Interviewer: The target is an Hpt domain-containing protein from a Leptospiraceae bacterium: MGDLTSIIDPVKMEELRKLGGDTNEFLLELLNNYQSRFAELITEIEGHHNAGNLDGLRRSVHSLKGATVSLGLLNISRIIKDLDAEVKQANVDNVETSIKAMRDLEPELLELIAALQ

The starting design is an 85-residue minibinder: MTVLEEILKDINKLDANPDEEAIERLRDKIAEYLSKVSLDEAIKIYFDVVDELSLNLDTPADRVRYAVGTHLILIVLYEMMKASQ

Where do they meet?

Designer: Binder helix 3 lies along target residues E29 to R37 and H62 to L71. Binder helix 4 covers target L16, L19, G20, E25 and F26. Every structure and effect on binding here is a model's prediction, with no assay behind it.

Interviewer: Take the binder mutations D40E+F47L. D40 hydrogen-bonds to target N33, and F47 rests against target Y34, R37, A67, S70 and L71. What do they do to binding?

Designer: They greatly weaken predicted binding. E40 retains only a backbone hydrogen bond, and L47 reaches only target R37 and A67. Leucine probably underfills the ring's space, though either mutation could contribute.

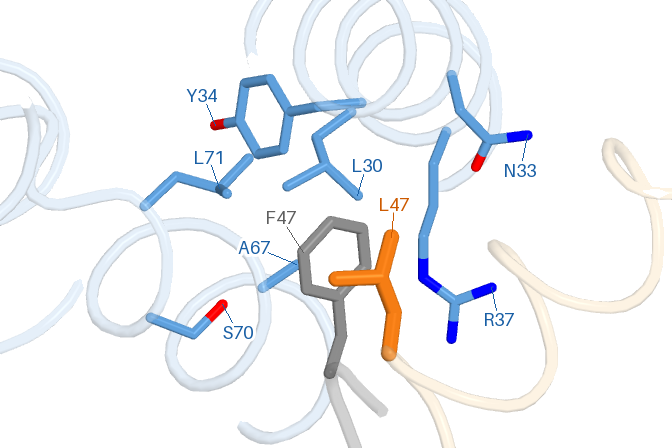
F47L beside target Y34, R37, A67 and L71, with the old side chain gray, the new one orange and target residues blue. Only one of the repeated predictions is pictured each time, with dashes for its possible hydrogen bonds; some don't hold up in repeat predictions, and the text doesn't count them.

Interviewer: Next is F47M+H71Y+M81K. Besides F47's contacts, H71 touches target L19, and M81 target E25, F26 and E29. Does this mutant gain or lose affinity?

Designer: It loses much predicted affinity. Y71 keeps its contact and K81 forms a salt bridge with target E29, but M47 misses target S70 and L71. Flexible methionine may be a poor substitute for a flat ring.

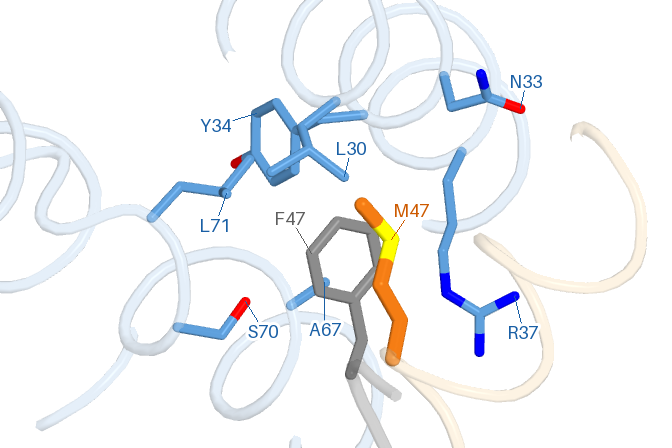
F47M among target Y34, R37, A67, S70 and L71.

Interviewer: L39 sits against target E29, and L55 against target H62. Is L39I+L55R likely to make the binder stickier?

Designer: Yes, likely stickier, and it becomes the incumbent. I39 only grazes E29, while R55 keeps H62 but approaches the similarly charged target R59. Neither explains the gain. A small shift may help, since binder F47, V50 and D51 pick up target N33, G66 and S63, respectively.

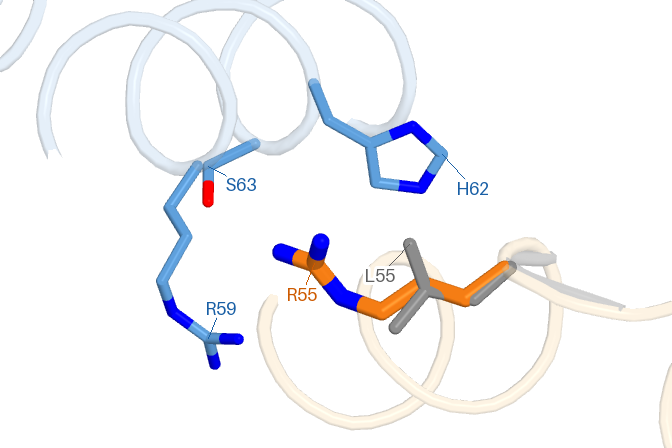
L55R near target R59, H62 and S63, with the old binder laid onto the new pose.

Interviewer: From there, consider I39F+R55Y+M81L. I39 brushes target E29, R55 touches target H62, and M81 now meets just target E25 and F26. What affinity change is expected?

Designer: An expected increase, making this the incumbent. F39 and L81 both reach E29, Y55 lies against H62, and binder Y78 adds target G21. Closer packing and relief of the repulsion from target R59 are plausible reasons, but the credit is shared.

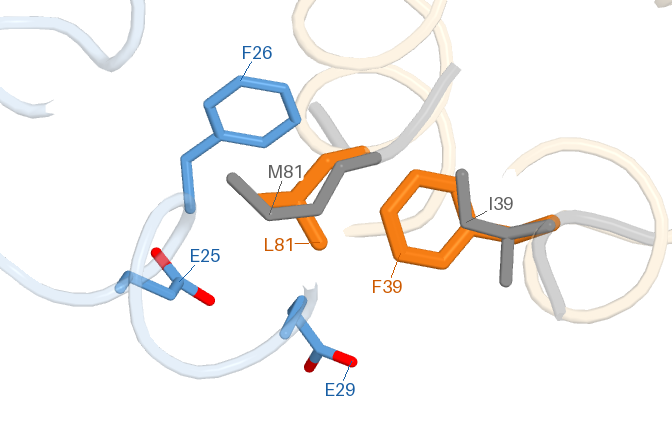
M81L and I39F beside target E25, F26 and E29.

Interviewer: F47 now contacts target N33, Y34, R37, A67 and L71. D51 hydrogen-bonds to target H62 and S63, and L77 touches target F26. True or false: F47R+D51E+L77F would boost affinity.

Designer: False; predicted affinity falls steeply. The model cannot place this binder with confidence, so its contacts are unknown. Putting arginine in a partly nonpolar site beside target R37 is one possible cause.

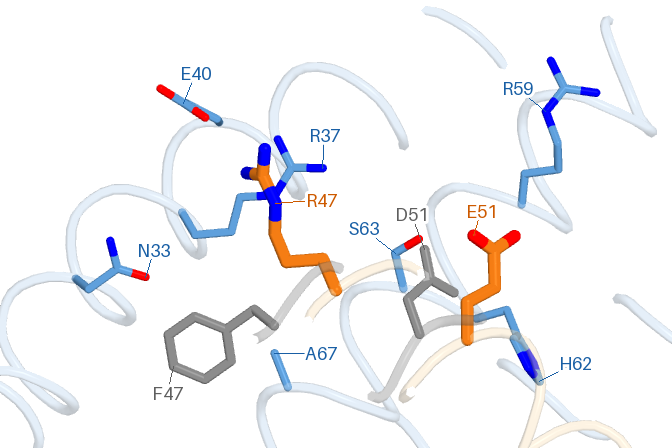
F47R and D51E with target N33, R37, H62 and S63.

Interviewer: Y46 skims target S70, V50 fits against target G66 and S70, and H71 meets target L19. Is Y46L+V50N+H71M a gain or a loss?

Designer: Seemingly a large loss in the prediction. L46 remains marginal, N50 hydrogen-bonds to S70, and M71 has no lasting contact. The new bond may not repay the cost of taking asparagine away from water.

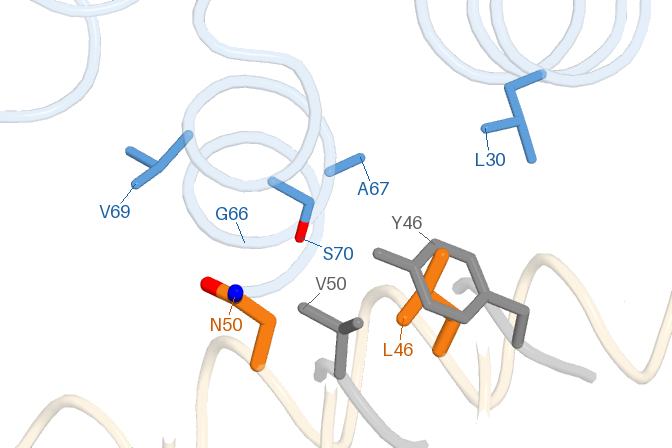
V50N and Y46L near target L30, G66 and S70.

Interviewer: F47 spans target N33 to L71 through the contacts just given, and Q85, at the binder's tip, hydrogen-bonds to target E25. What does F47T+Q85N do?

Designer: It sharply weakens modelled binding. T47 touches only target A67, and N85 loses its partner. Both replacements are probably too short.

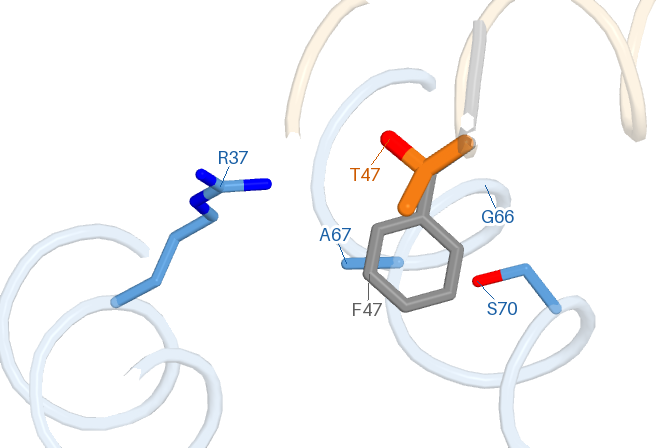
F47T near target R37, A67 and S70, with the old binder laid onto the new pose.

Interviewer: F39V+F47L+D51S changes the residues facing target E29, the Y34 patch, and H62 and S63, respectively. Does it gain or lose affinity?

Designer: It loses heavily, by prediction. S51 still hydrogen-bonds to H62 and S63, but V39 falls out of contact and L47 keeps only target R37 and A67. Shrinking two rings probably leaves gaps.

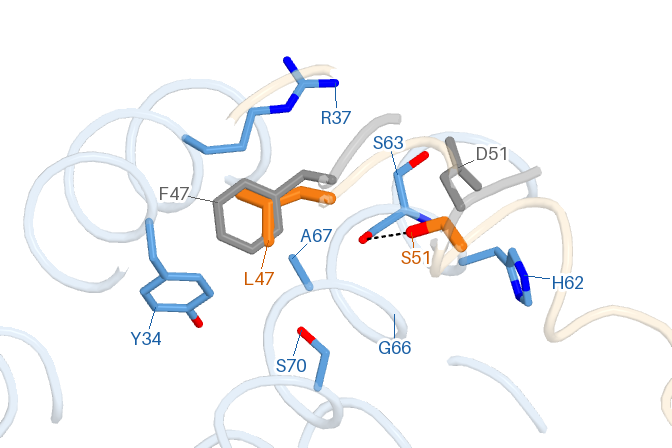
F47L and D51S with target Y34, R37, H62, S63 and A67.

Interviewer: D40 has a backbone hydrogen bond to target N33, D48 a salt bridge with target R37, and L74 nestles among target L19, F26 and L30. Is D40S+D48P+L74Y likely to be stickier?

Designer: No, likely far less sticky. Y74 adds a hydrogen bond to the backbone of target L16, but S40 disengages and P48 cannot form the salt bridge. Proline may also distort helix 3.

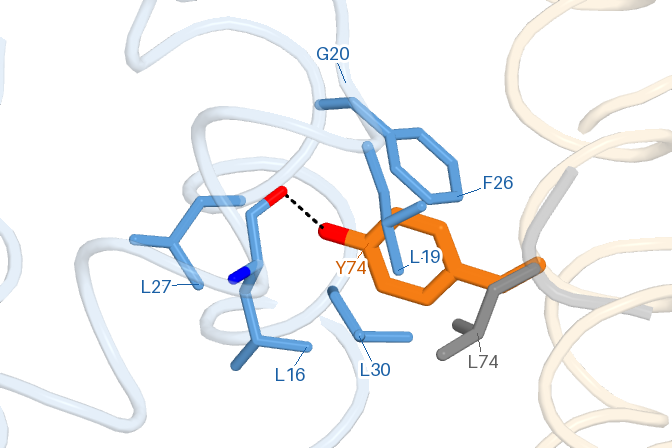
L74Y among target L16, L19, F26 and L30.

Interviewer: Y46 lightly touches target S70, while F47 and D48 both engage target R37. What change is expected from Y46V+F47L+D48M?

Designer: A large predicted decrease. V46 makes no stable contact, L47 shifts toward target S70 and L71, and M48 just grazes target S63. Losing both grips on R37 may let the helix slide.

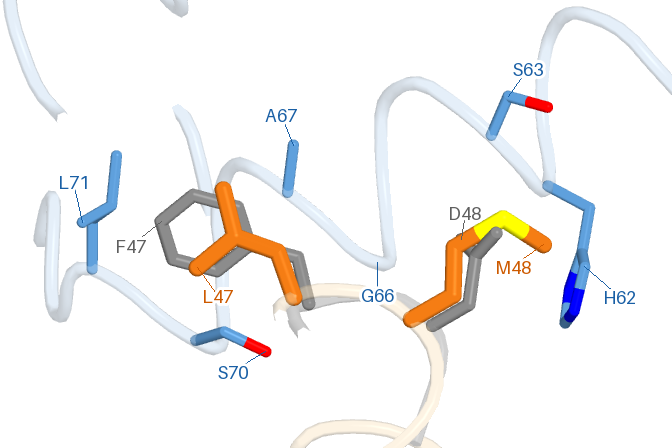
F47L and D48M near target S63, A67, S70 and L71, with the old binder laid onto the new pose.

Interviewer: I43 contacts target E29, L30 and N33. D51 bonds to target H62 and S63, and Y55 leans on H62. True or false: I43L+D51E+Y55M would raise affinity.

Designer: False; computed affinity drops a long way. L43 loses E29 and M55 drifts free. E51 trades its hydrogen bonds for a salt bridge with target K65, near the like-charged target D84. Aspartate's shorter reach may suit this spot better.

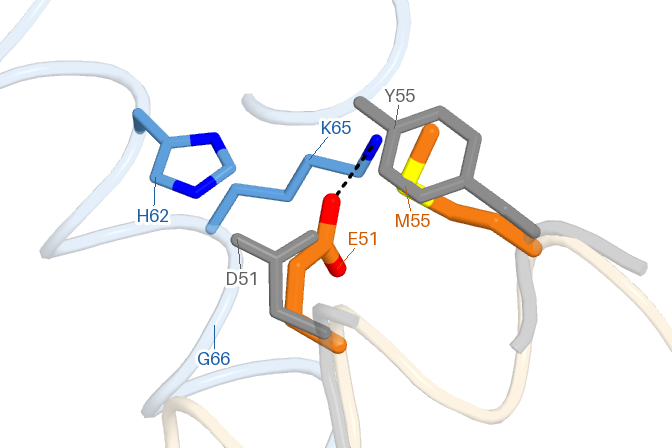
D51E and Y55M near target H62, K65 and G66, with the old binder laid onto the new pose.

Interviewer: F39 lies on target E29, and L77 on target F26. Is F39W+L77I a gain or a loss?

Designer: Seemingly a loss, as modelled. Both replacements keep their partners, although binder L81 loses E29 and binder D40 its bond to target N33. The altered shapes may nudge their neighbours, but the contacts say little.

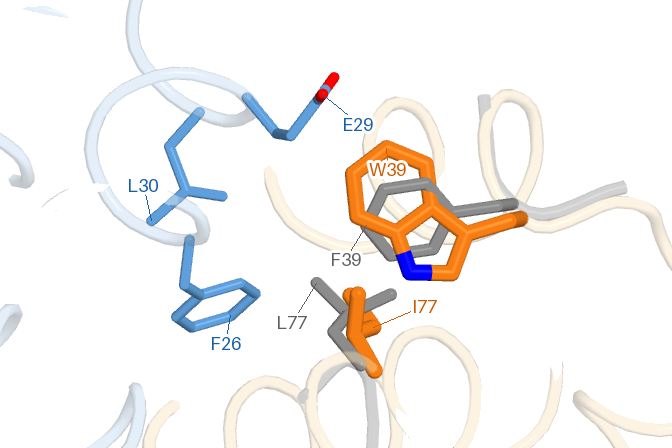
F39W and L77I beside target F26, E29 and L30.

Interviewer: I43 covers target E29, L30 and N33, and F47 the adjoining patch around target Y34. What does I43F+F47L do?

Designer: It weakens predicted binding. F43 reaches Y34, but L47 holds only target R37 and A67, and binder D48's salt bridge disappears. A ring one turn earlier apparently cannot fully replace the one at 47.

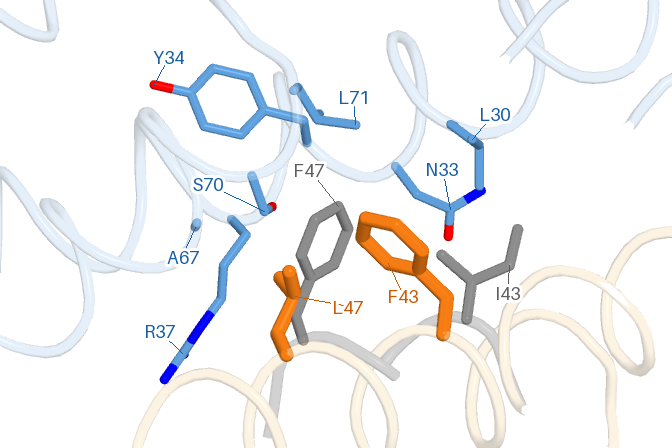
F47L and I43F among target L30, N33, Y34, R37 and A67.

Interviewer: Take I43L+Y55R, with I43 on target E29, L30 and N33, and Y55 on target H62. Does it gain or lose affinity?

Designer: It is predicted to lose a great deal. L43 gives up E29, and R55 leaves H62 for the vicinity of positively charged target K88. Binder F47 also slips off target N33 and Y34, suggesting a displaced helix.

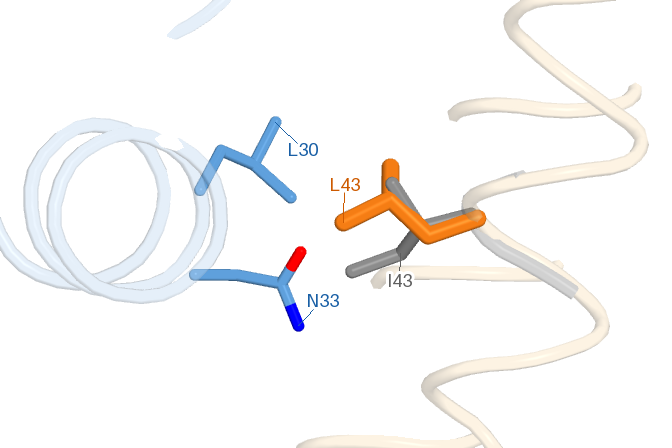
I43L beside target L30 and N33, with the old binder laid onto the new pose.

Interviewer: K44 only brushes target N33 and R37, while L74 sits among target L19, F26 and L30. Is K44R+L74H likely to be stickier?

Designer: No, likely much less sticky. R44 forms a salt bridge with target E40 but approaches the positive R37. H74 trades L30 for target L16, and binder H71 loses L19. Polar histidine probably suits this greasy patch poorly.

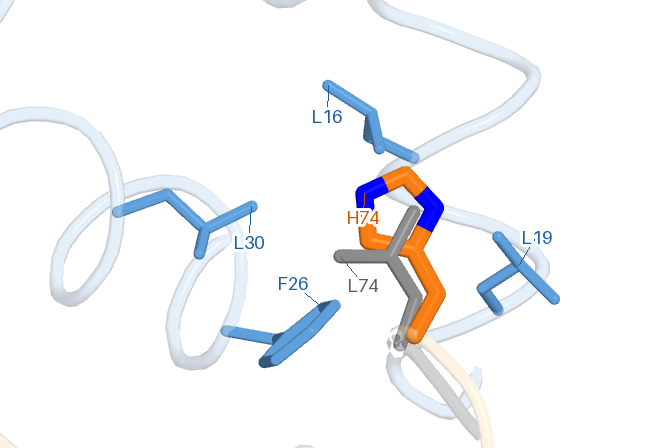
L74H among target L16, L19, F26 and L30.

Interviewer: K44 skims target N33 and R37, Y55 touches target H62, and binder D62 has no consistent partner. What change is expected from K44N+Y55R+D62E?

Designer: A large expected decrease. Their contacts hardly change, though binder D51 loses its backbone bond to target H62, so the size is unexplained. Arginine at 55 appeared in an earlier gain over leucine, but may fit less well than tyrosine.

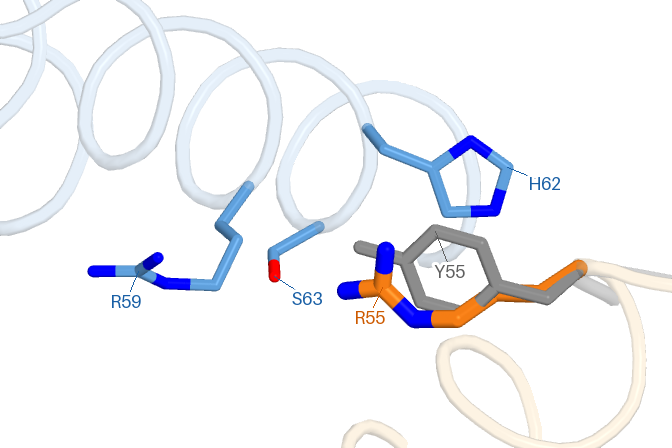
Y55R beside target R59, H62 and S63.

Interviewer: Which design comes out best overall?

Designer: The incumbent carrying L39F+L55Y+M81L relative to the start. It has a confidently modelled interface and is predicted to bind far better: MTVLEEILKDINKLDANPDEEAIERLRDKIAEYLSKVSFDEAIKIYFDVVDELSYNLDTPADRVRYAVGTHLILIVLYEMLKASQ

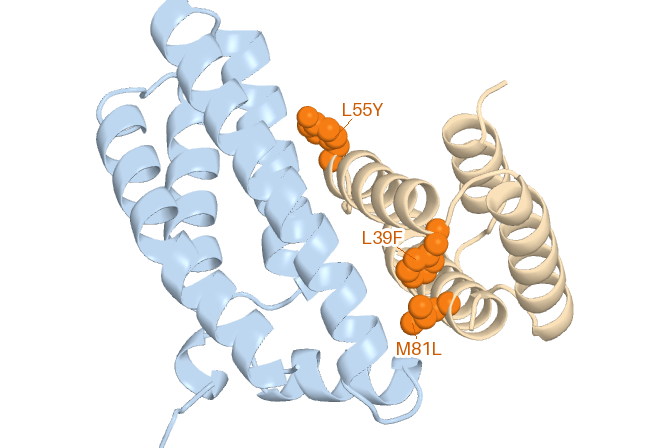
The final complex, with the target pale blue, the binder pale orange and side chains that differ from the start as orange spheres.

Interviewer: What does this target want from a binder?

Designer: The predictions favor phenylalanine at binder 47, against target Y34, R37, A67 and L71. Every mutant replacing it fares worse, though always with other mutations present. They also favor nonpolar I43 against target L30, compact V50 over target G66, and L74, L77, Y78 and L81 around target F26. At the edges, they favor rings at 39 and 55, facing target E29 and H62, with aspartate at 48 for target R37 and at 51 for target H62 and S63.

They argue against shrinking or charging position 47, polar residues at 50 or 74, proline within helix 3, and probably added positive charge near target R37 or R59. In these mutants, a new hydrogen bond or salt bridge seldom makes up for disturbed packing.